The site on this peptidylprolyl isomerase from Aphanomyces astaci posed a problem of mixed chemistry. Along a helix and its neighbouring loops, phenylalanines and aliphatic side chains lay beside lysines and glutamates. A binder had to cover the nonpolar surface while giving partners to any charges it shielded from water.

Target sequence: MELSKTIGEQSIVGVKVDLATQCKAQGNEAFKSKEFRRAEGYYKKGLQFLEAPQTCQYSQEELMTVGPVLATLHVNIAACCLQGSTVDSAKCILHCTQAIKHDPLNVKAWYRRSQAFMKQKEFALAKDDVTHALGLDQQPSTSIVTLRRHLVALQAASAKVKAAEIASFQHIFRS

Starting nanobody (VHH) sequence: DVQLVESGGGLVQPGGSLRLSCAASESTIRKYSMAWYRQGPGEQRELVAVIGIVGFTKYADSVKGRFTISRDNAKNMVYLLMSNLRPEDTAVYYCNRLRYGPWGQGTQVTVSS

The predicted pose of the binder on its target:
Amino acid sequence: MELSKTIGEQSIVGVKVDLATQCKAQGNEAFKSKEFRRAEGYYKKGLQFLEAPQTCQYSQEELMTVGPVLATLHVNIAACCLQGSTVDSAKCILHCTQAIKHDPLNVKAWYRRSQAFMKQKEFALAKDDVTHALGLDQQPSTSIVTLRRHLVALQAASAKVKAAEIASFQHIFRS
Amino acid sequence: DVQLVESGGGLVQPGGSLRLSCAASESTIRKYSMAWYRQGPGEQRELVAVIGIVGFTKYADSVKGRFTISRDNAKNMVYLLMSNLRPEDTAVYYCNRLRYGPWGQGTQVTVSS
């Protein structure tokens, strides 16, 4: 119980989570308004509130509370990276990877990393991630439909590149 | 741009097998078609096998059915598994991006009884 300090009737971890949740809500409002740089700023502020104190670390129980919130904030930053005219797929991959580290059951983290890998034409890595996300989502939902639609688009893009490779390789071995 | 180091060559008897490895110094080879070439004594360098970005492979007729090209993008590696080797497979083997100019030192394969 290394980080459990109480301020009145609320733990320090509880205060940090509350502050980060408020930052998430502010980021979501900016995201709805298509202000993606501003949304990202709020999500990053939420991450800063969840930094462990300099003198100690989160306990395992505290990490169970903090981890999912950290993962959600990272996934929301990753969503910002996929928006706009210039997609930052490298930054998206970094944040999705952090989200997976903190909460490997976060379906959106795997999905958005798959989208970013697809933009980089890393079709095998993209397929691995969306397949992992499909394995986590065992109940009917709109996320299953979204994941399957993404897999279809990924397979079509991969097939187009494969067809171009077949045509390109057709004459490189001249007998 | 990308430095490629071939390894895994050696002396082998006819009918034997070898696995060549190609290590890239950078992680960017995943966006390129990769190839193995070879140059026998007194011969010009020839294309042996190619592997595309999405894993489509093609081979020179002289090695078809005996050689297998593969890639591991996570490890930044390209491989050539050579089976049922013949004396005419004796050459220095080079790994590169398809149709790219700079060459490494290669790895010597000698098939001799």
């Amino acid at each position: 119980m290394e980080l459990s300090k109480t301020i009145g009737e609320q733990s320090i971890v509880g205060v940090k989570v509350d502050l980060a949740t408020q930052c998430k809500a502010q980021g979501n409002e900016a995201f709805k308004s298509k202000e993606f740089r501003r949304a990202e700023g709020y999500y990053k502020k939420g991450l800063q509130f969840l930094e462990a104190p300099q003198t100690c670390q989160y306990s395992q129980e505290e990490l169970m509370t903090v981890g999912p919130v950290l993962a959600t904030l990272h996934v929301n930053i990753a969503a910002c990276c996929l928006q706009g005219s210039t997609v930052d797929s490298a930054k998206c991959i970094l944040h999705c990877t952090q989200a997976i580290k903190h909460d490997p059951l976060n379906v959106k983290a795997w999905y958005r990393r798959s989208q970013a890998f697809m933009k980089q034409k890393e079709f095998a890595l993209a397929k691995d991630d969306v397949t992992h996300a499909l394995g986590l989502d065992q109940q009917p939902s709109t996320s299953i439909v979204t994941l399957r639609r993404h897999l279809v688009a990924l397979q079509a893009a991969s097939a187009k590149v494969k067809a171009a490779e077949i045509a390109s390789f057709q004459h490189i071995f001249r007998s | 741009d990308v430095q490629l180091v071939e390894s895994g060559g050696g002396l082998v008897q006819p009918g034997g097998s070898l696995r060549l490895s190609c290590a890239a110094s950078e992680s960017t080879i995943r966006k390129y078609s990769m190839a193995w070439y070879r140059q026998g004594p007194g011969e010009q360098r020839e294309l042996v096998a190619v592997i595309g970005i999405v894993g489509f492979t093609k081979y020179a007729d002289s090695v078809k059915g005996r050689f297998t090209i593969s890639r591991d993008n996570a490890k930044n590696m390209v491989y050539l598994l050579m089976s049922n080797l013949r004396p005419e497979d004796t050459a220095v083997y080079y790994c590169n991006r398809l149709r790219y100019g700079p060459w490494g030192q290669g790895t010597q394969v000698t098939v001799s009884s």

All complexes described here were modelled, and every binding outcome was predicted from them rather than measured. Numbering runs sequentially along each chain, not by an antibody scheme; all residues cited from 120 upward belong to the target, and the others to the binder.

Initially, the binder's CDR2 lay along target residues V161 to F173, its framework residues L47 and A60 met F173, and R30 in CDR1 formed a salt bridge with E122. Each variant was compared with the incumbent, the best design up to that point.

## Variant 1: G52P + L98Y

The predicted effect of G52P + L98Y was negative. G52 in CDR2 had grazed the target's E165 and F169, while L98 in CDR3 had rested against F169. The variant could not be placed reliably. Proline constrains the backbone and tyrosine adds bulk, so either might have disturbed the fit.

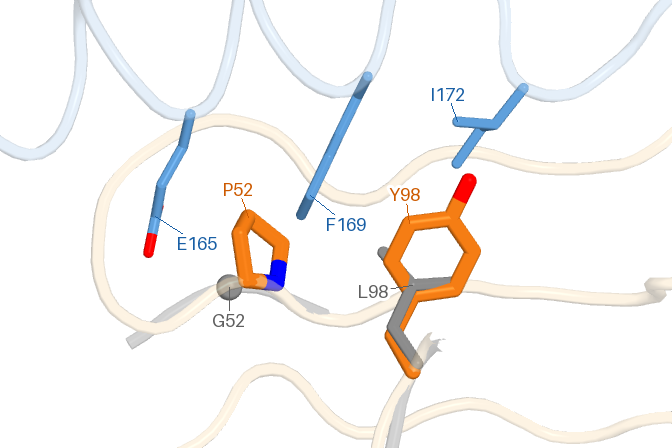
G52P + L98Y laid onto the earlier pose near E165, F169 and I172, with old side chains gray, new ones orange and target residues blue. These views use one predicted model apiece and draw its polar contacts as dashes; a bond that most other predictions lack is treated as absent in the text.

## Variant 2: F56W

F56W also had a negative predicted effect. The CDR2 phenylalanine had lain against the target's I166 and F169, and no dependable pose emerged with tryptophan. The larger ring was probably hard to accommodate beside the helix.

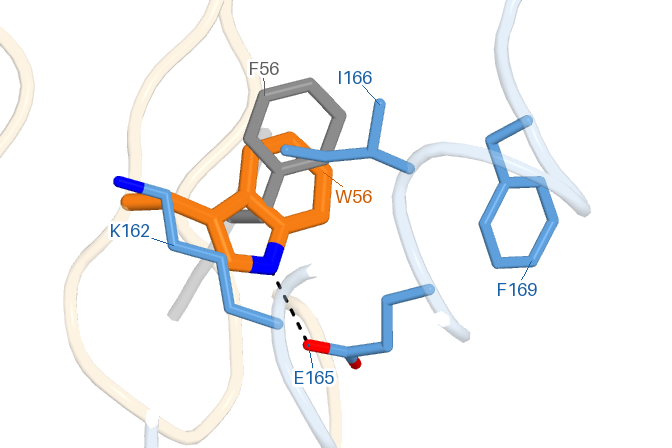
F56W beside target residues K162, E165, I166 and F169.

## Variant 3: K58H + Y59L

For K58H + Y59L, both in CDR2, the prediction was negative. K58 had hydrogen-bonded to the target backbone at F169 and Q170 while lying against F169 and F173; Y59 had only brushed F173. The new pose was uncertain. Histidine may have lacked lysine's reach, although the two substitutions were not separated.

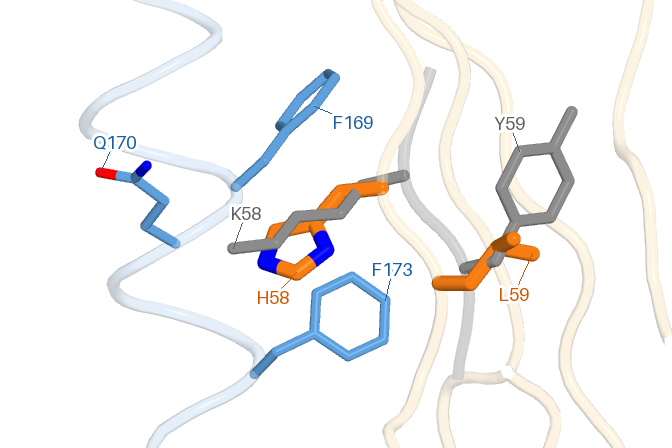
K58H + Y59L with target residues F169, Q170 and F173.

## Variant 4: S33R + V50A

S33R + V50A had a positive predicted effect and became the incumbent. In CDR1, R33 kept the serine's contact with the target's F169 and added a hydrogen bond to S168. In CDR2, A50 retained F169 but gave up the valine's contacts with I172 and F173.

Elsewhere, the binder's V54 and F56 gained packing against E165, and R99 bonded to the H171 backbone, while R30 lost its packing on E122 and L98 its packing on F169. These shifts suggested that the binder had settled differently, with neither substitution individually creditable.

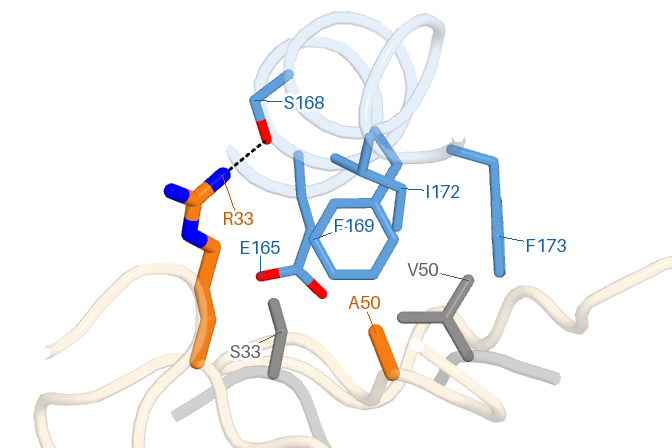
S33R + V50A with target residues E165, S168, F169, I172 and F173.

## Variant 5: Y59I

With Y59I the predicted effect was neutral, and the incumbent stayed. Isoleucine, like tyrosine, made only glancing contact with the target's F173. The ring therefore seemed dispensable, which pointed to K58H as the likelier liability in variant 3.

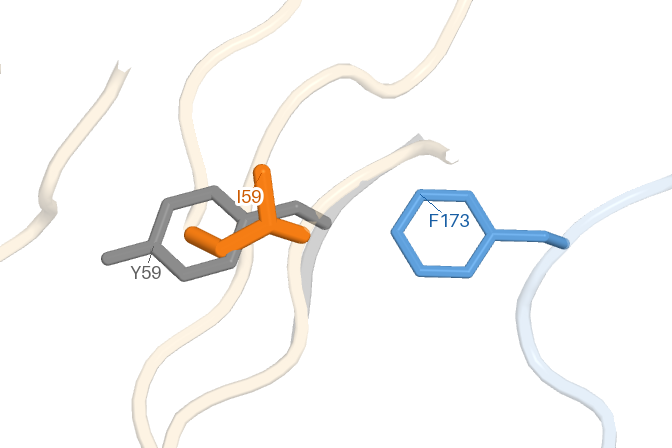
Y59I near target residue F173.

## Variant 6: I53E + F56T

The predicted effect of I53E + F56T was positive, and both CDR2 substitutions were carried forward. E53 preserved the backbone hydrogen bond to the target's E165 and added packing and a salt bridge with K121. T56 kept the phenylalanine's backbone bond to E165 and its packing on E165, I166 and F169, while gaining hydrogen bonds to K162 and E165.

Threonine offers a methyl group and a hydroxyl in little space, which plausibly suited this border between nonpolar and charged surface. Either substitution, or both, could have supplied the gain.

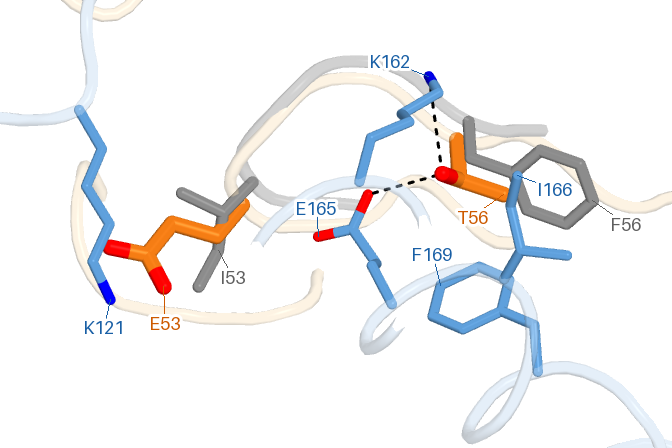
I53E + F56T with target residues K121, K162, E165, I166 and F169.

## Variant 7: T56I + L98G

T56I + L98G produced a negative predicted effect. I56 packed against the target's K162, E165, I166 and F169 and kept the backbone bond, but lost the threonine's other hydrogen bonds to K162 and E165. G98 made no steady contact where leucine had skimmed I172. The missing hydroxyl was a plausible cause, though glycine might also have loosened CDR3.

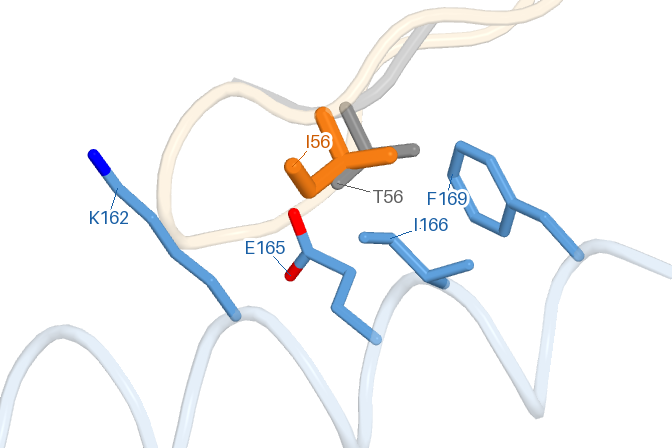
T56I with target residues K162, E165, I166 and F169.

## Variant 8: R30L + K58L

For R30L + K58L, the predicted effect was strongly negative. R30 had been resting on the target's Q120, and K58 had combined its backbone-directed hydrogen bonds with packing on F169, I172 and F173. No reliable pose remained. Leucine cannot donate side-chain hydrogen bonds, so this result and variant 3 were both consistent with a need for the lysine's amine, though R30L may have contributed.

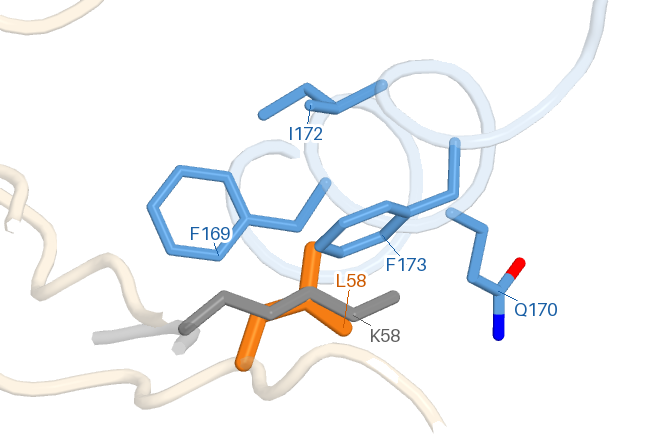
K58L with target residues F169, Q170, I172 and F173.

## Variant 9: G55Y

G55Y gave a positive predicted effect and replaced the incumbent. The CDR2 glycine had offered only a backbone hydrogen bond to the target's E165. Tyrosine kept it, and both packed against and hydrogen-bonded to E122; neighbouring V54 gained a backbone bond to K162. As the sole substitution, G55Y accounted for the gain, probably because its ring carried a hydroxyl donor out to the glutamate.

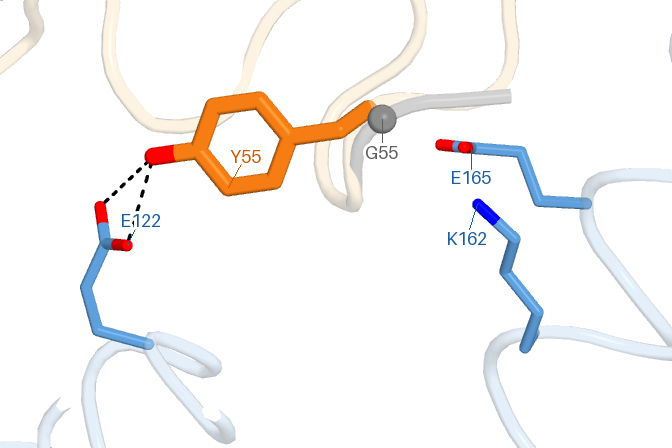
G55Y with target residues E122, K162 and E165.

## Variant 10: R30K + Y59R

R30K + Y59R was negative in its predicted effect. K30 retained the arginine's packing and hydrogen bond with the target's Q120, but not the salt bridge that R30 made to E122 in this incumbent. R59 remained marginal to F173, and R99 gained a bond to the H171 backbone. Arginine's longer, broader cationic group may have been needed to span Q120 and E122, although a cost from Y59R could not be excluded.

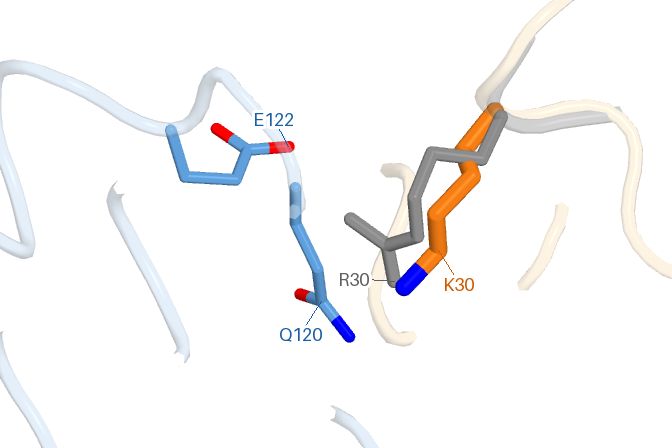
R30K with target residues Q120 and E122.

## Variant 11: G52T

The predicted effect of G52T was strongly negative. Glycine had scarcely met the target's E165 and F169, yet threonine left the binder without a credible pose. Those faint contacts did not explain the loss; the loop may have needed the space or backbone freedom that glycine allows.

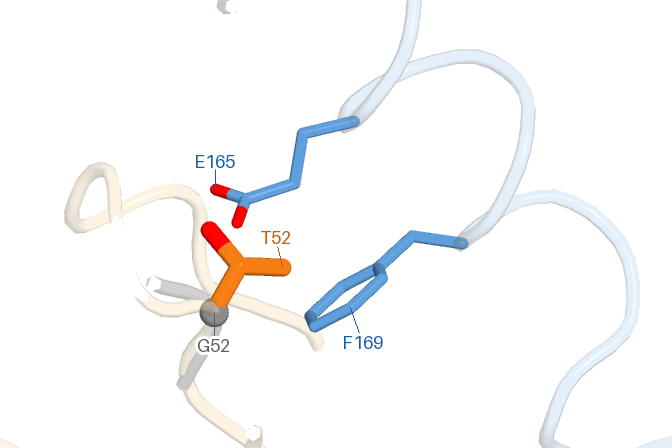
G52T laid onto the earlier pose near target residues E165 and F169.

## Variant 12: G52N

G52N likewise had a large negative predicted effect, with no trustworthy placement against the target's helix. Asparagine tolerates some backbone conformations typical of glycine, so lack of room near E165 and F169 seemed an explanation that could cover proline, threonine and asparagine alike.

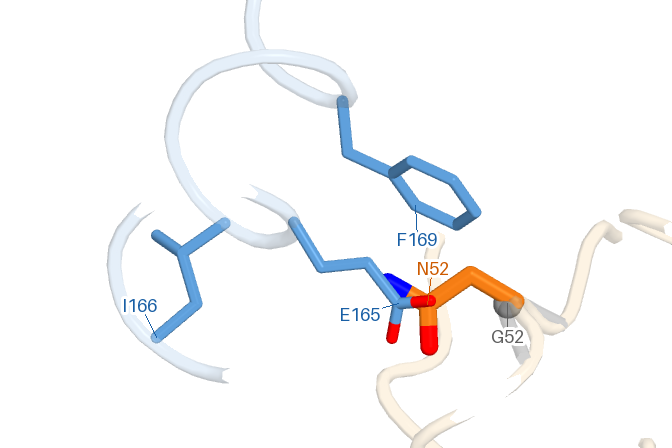
G52N laid onto the earlier pose near target residues E165, I166 and F169.

## Variant 13: R30K + T56E

With R30K + T56E, the predicted effect was sharply negative. R30 had linked the target's Q120 and E122, and T56 had bonded to K162 and E165; the variant's pose was unresolved. Since R30K had retained a pose in variant 10, suspicion fell on E56, whose carboxylate could have been repelled by E165.

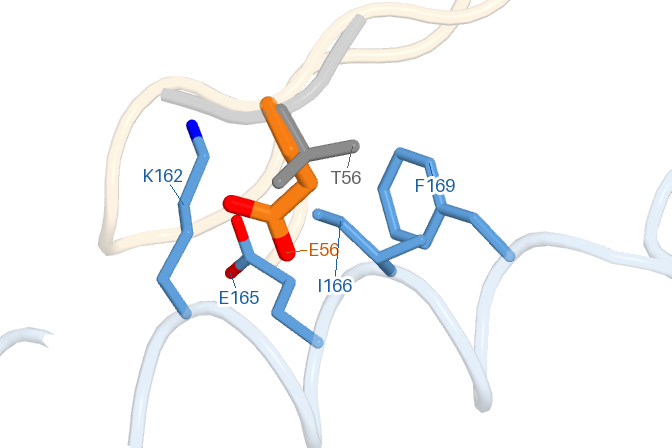
T56E laid onto the earlier pose near target residues K162, E165, I166 and F169.

## Variant 14: G52T + V54A

A strongly negative predicted effect followed G52T + V54A. V54 had nestled among the target's K121, F123, V161, K162 and E165, with backbone bonds to the last two. Alanine would fill less of this hollow, but G52T alone had already destabilised the modelled pose, so its loss here revealed little about V54A.

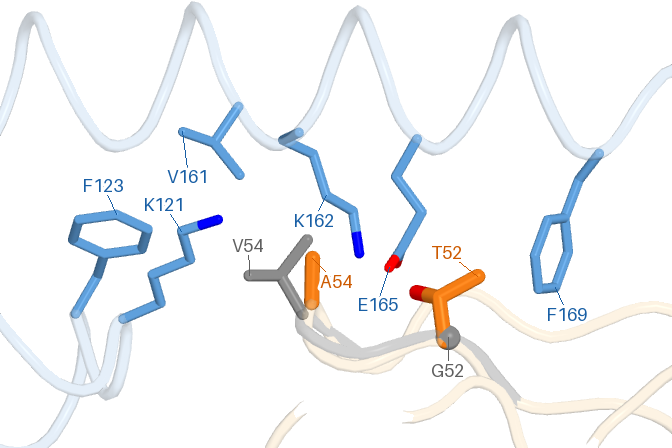
G52T + V54A laid onto the earlier pose near target residues K121, F123, V161, K162, E165 and F169.

## Variant 15: A50S + V54L

A50S + V54L had a strongly negative predicted effect. A50 had lain against the target's F169 and V54 in its hollow, and the variant found no convincing pose. Serine might have put an unpartnered hydroxyl against the ring, or leucine might have overfilled the hollow.

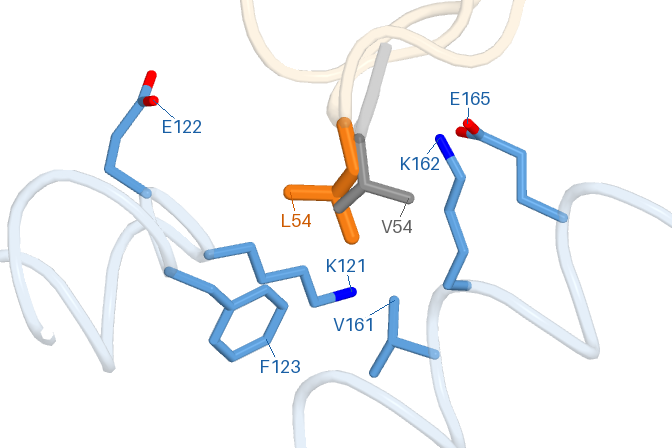
V54L laid onto the earlier pose near target residues K121, E122, F123, V161, K162 and E165.

## Variant 16: Y55E

For Y55E the predicted effect was negative. Glutamate kept the backbone bond to the target's E165 but lost both the packing and the hydrogen bond with E122. Like the original glycine, it offered that residue no side-chain donor, and it probably added charge repulsion.

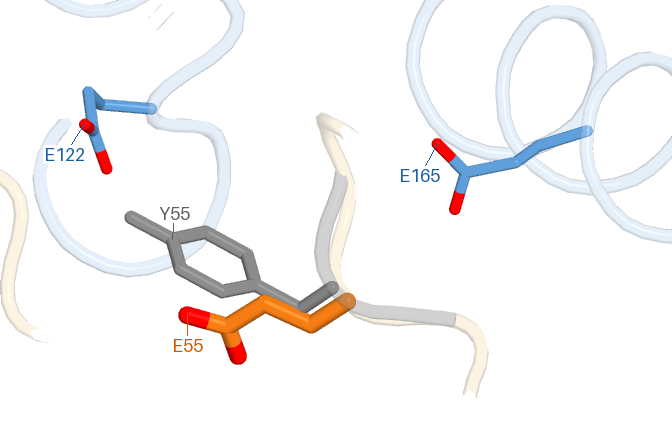
Y55E with target residues E122 and E165.

## What the predictions favored

The best design was variant 9, carrying S33R + V50A + I53E + G55Y + F56T. It was predicted to be far better than the start, although its interface was modelled with only moderate confidence.

Final sequence: DVQLVESGGGLVQPGGSLRLSCAASESTIRKYRMAWYRQGPGEQRELVAAIGEVYTTKYADSVKGRFTISRDNAKNMVYLLMSNLRPEDTAVYYCNRLRYGPWGQGTQVTVSS

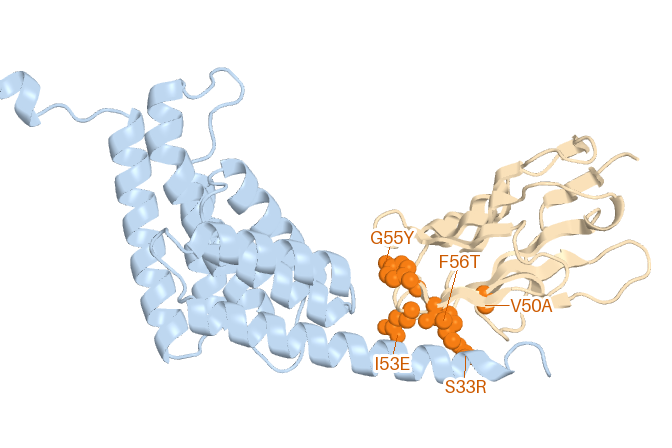
The whole final complex, with the target pale blue, the binder pale orange and side chains that differ from the start as orange spheres.

The predictions favored an interface carried by CDR2, with binder positions 53 to 56 making backbone bonds to the target's E165. They favored glycine at 52, an acid at 53 facing K121, a compact hydrophobe at 54 near F123 and V161, tyrosine at 55 reaching E122, and a small hydroxyl-bearing residue at 56 between K162 and E165. Around the target's F169, I172 and F173, the preferred design used R33, a small A50, framework residues L47 and A60, and the long donor K58. R30 bridged Q120 and E122, while position 59 tolerated isoleucine.

The predictions disfavored every side chain tried at 52, tryptophan at 56, and acids facing the target's glutamates from 55 or 56. Replacing R30, V54 or K58 also appeared risky, though those preferences, like the ones at 33, 50, 53 and most at 56, rested on paired substitutions.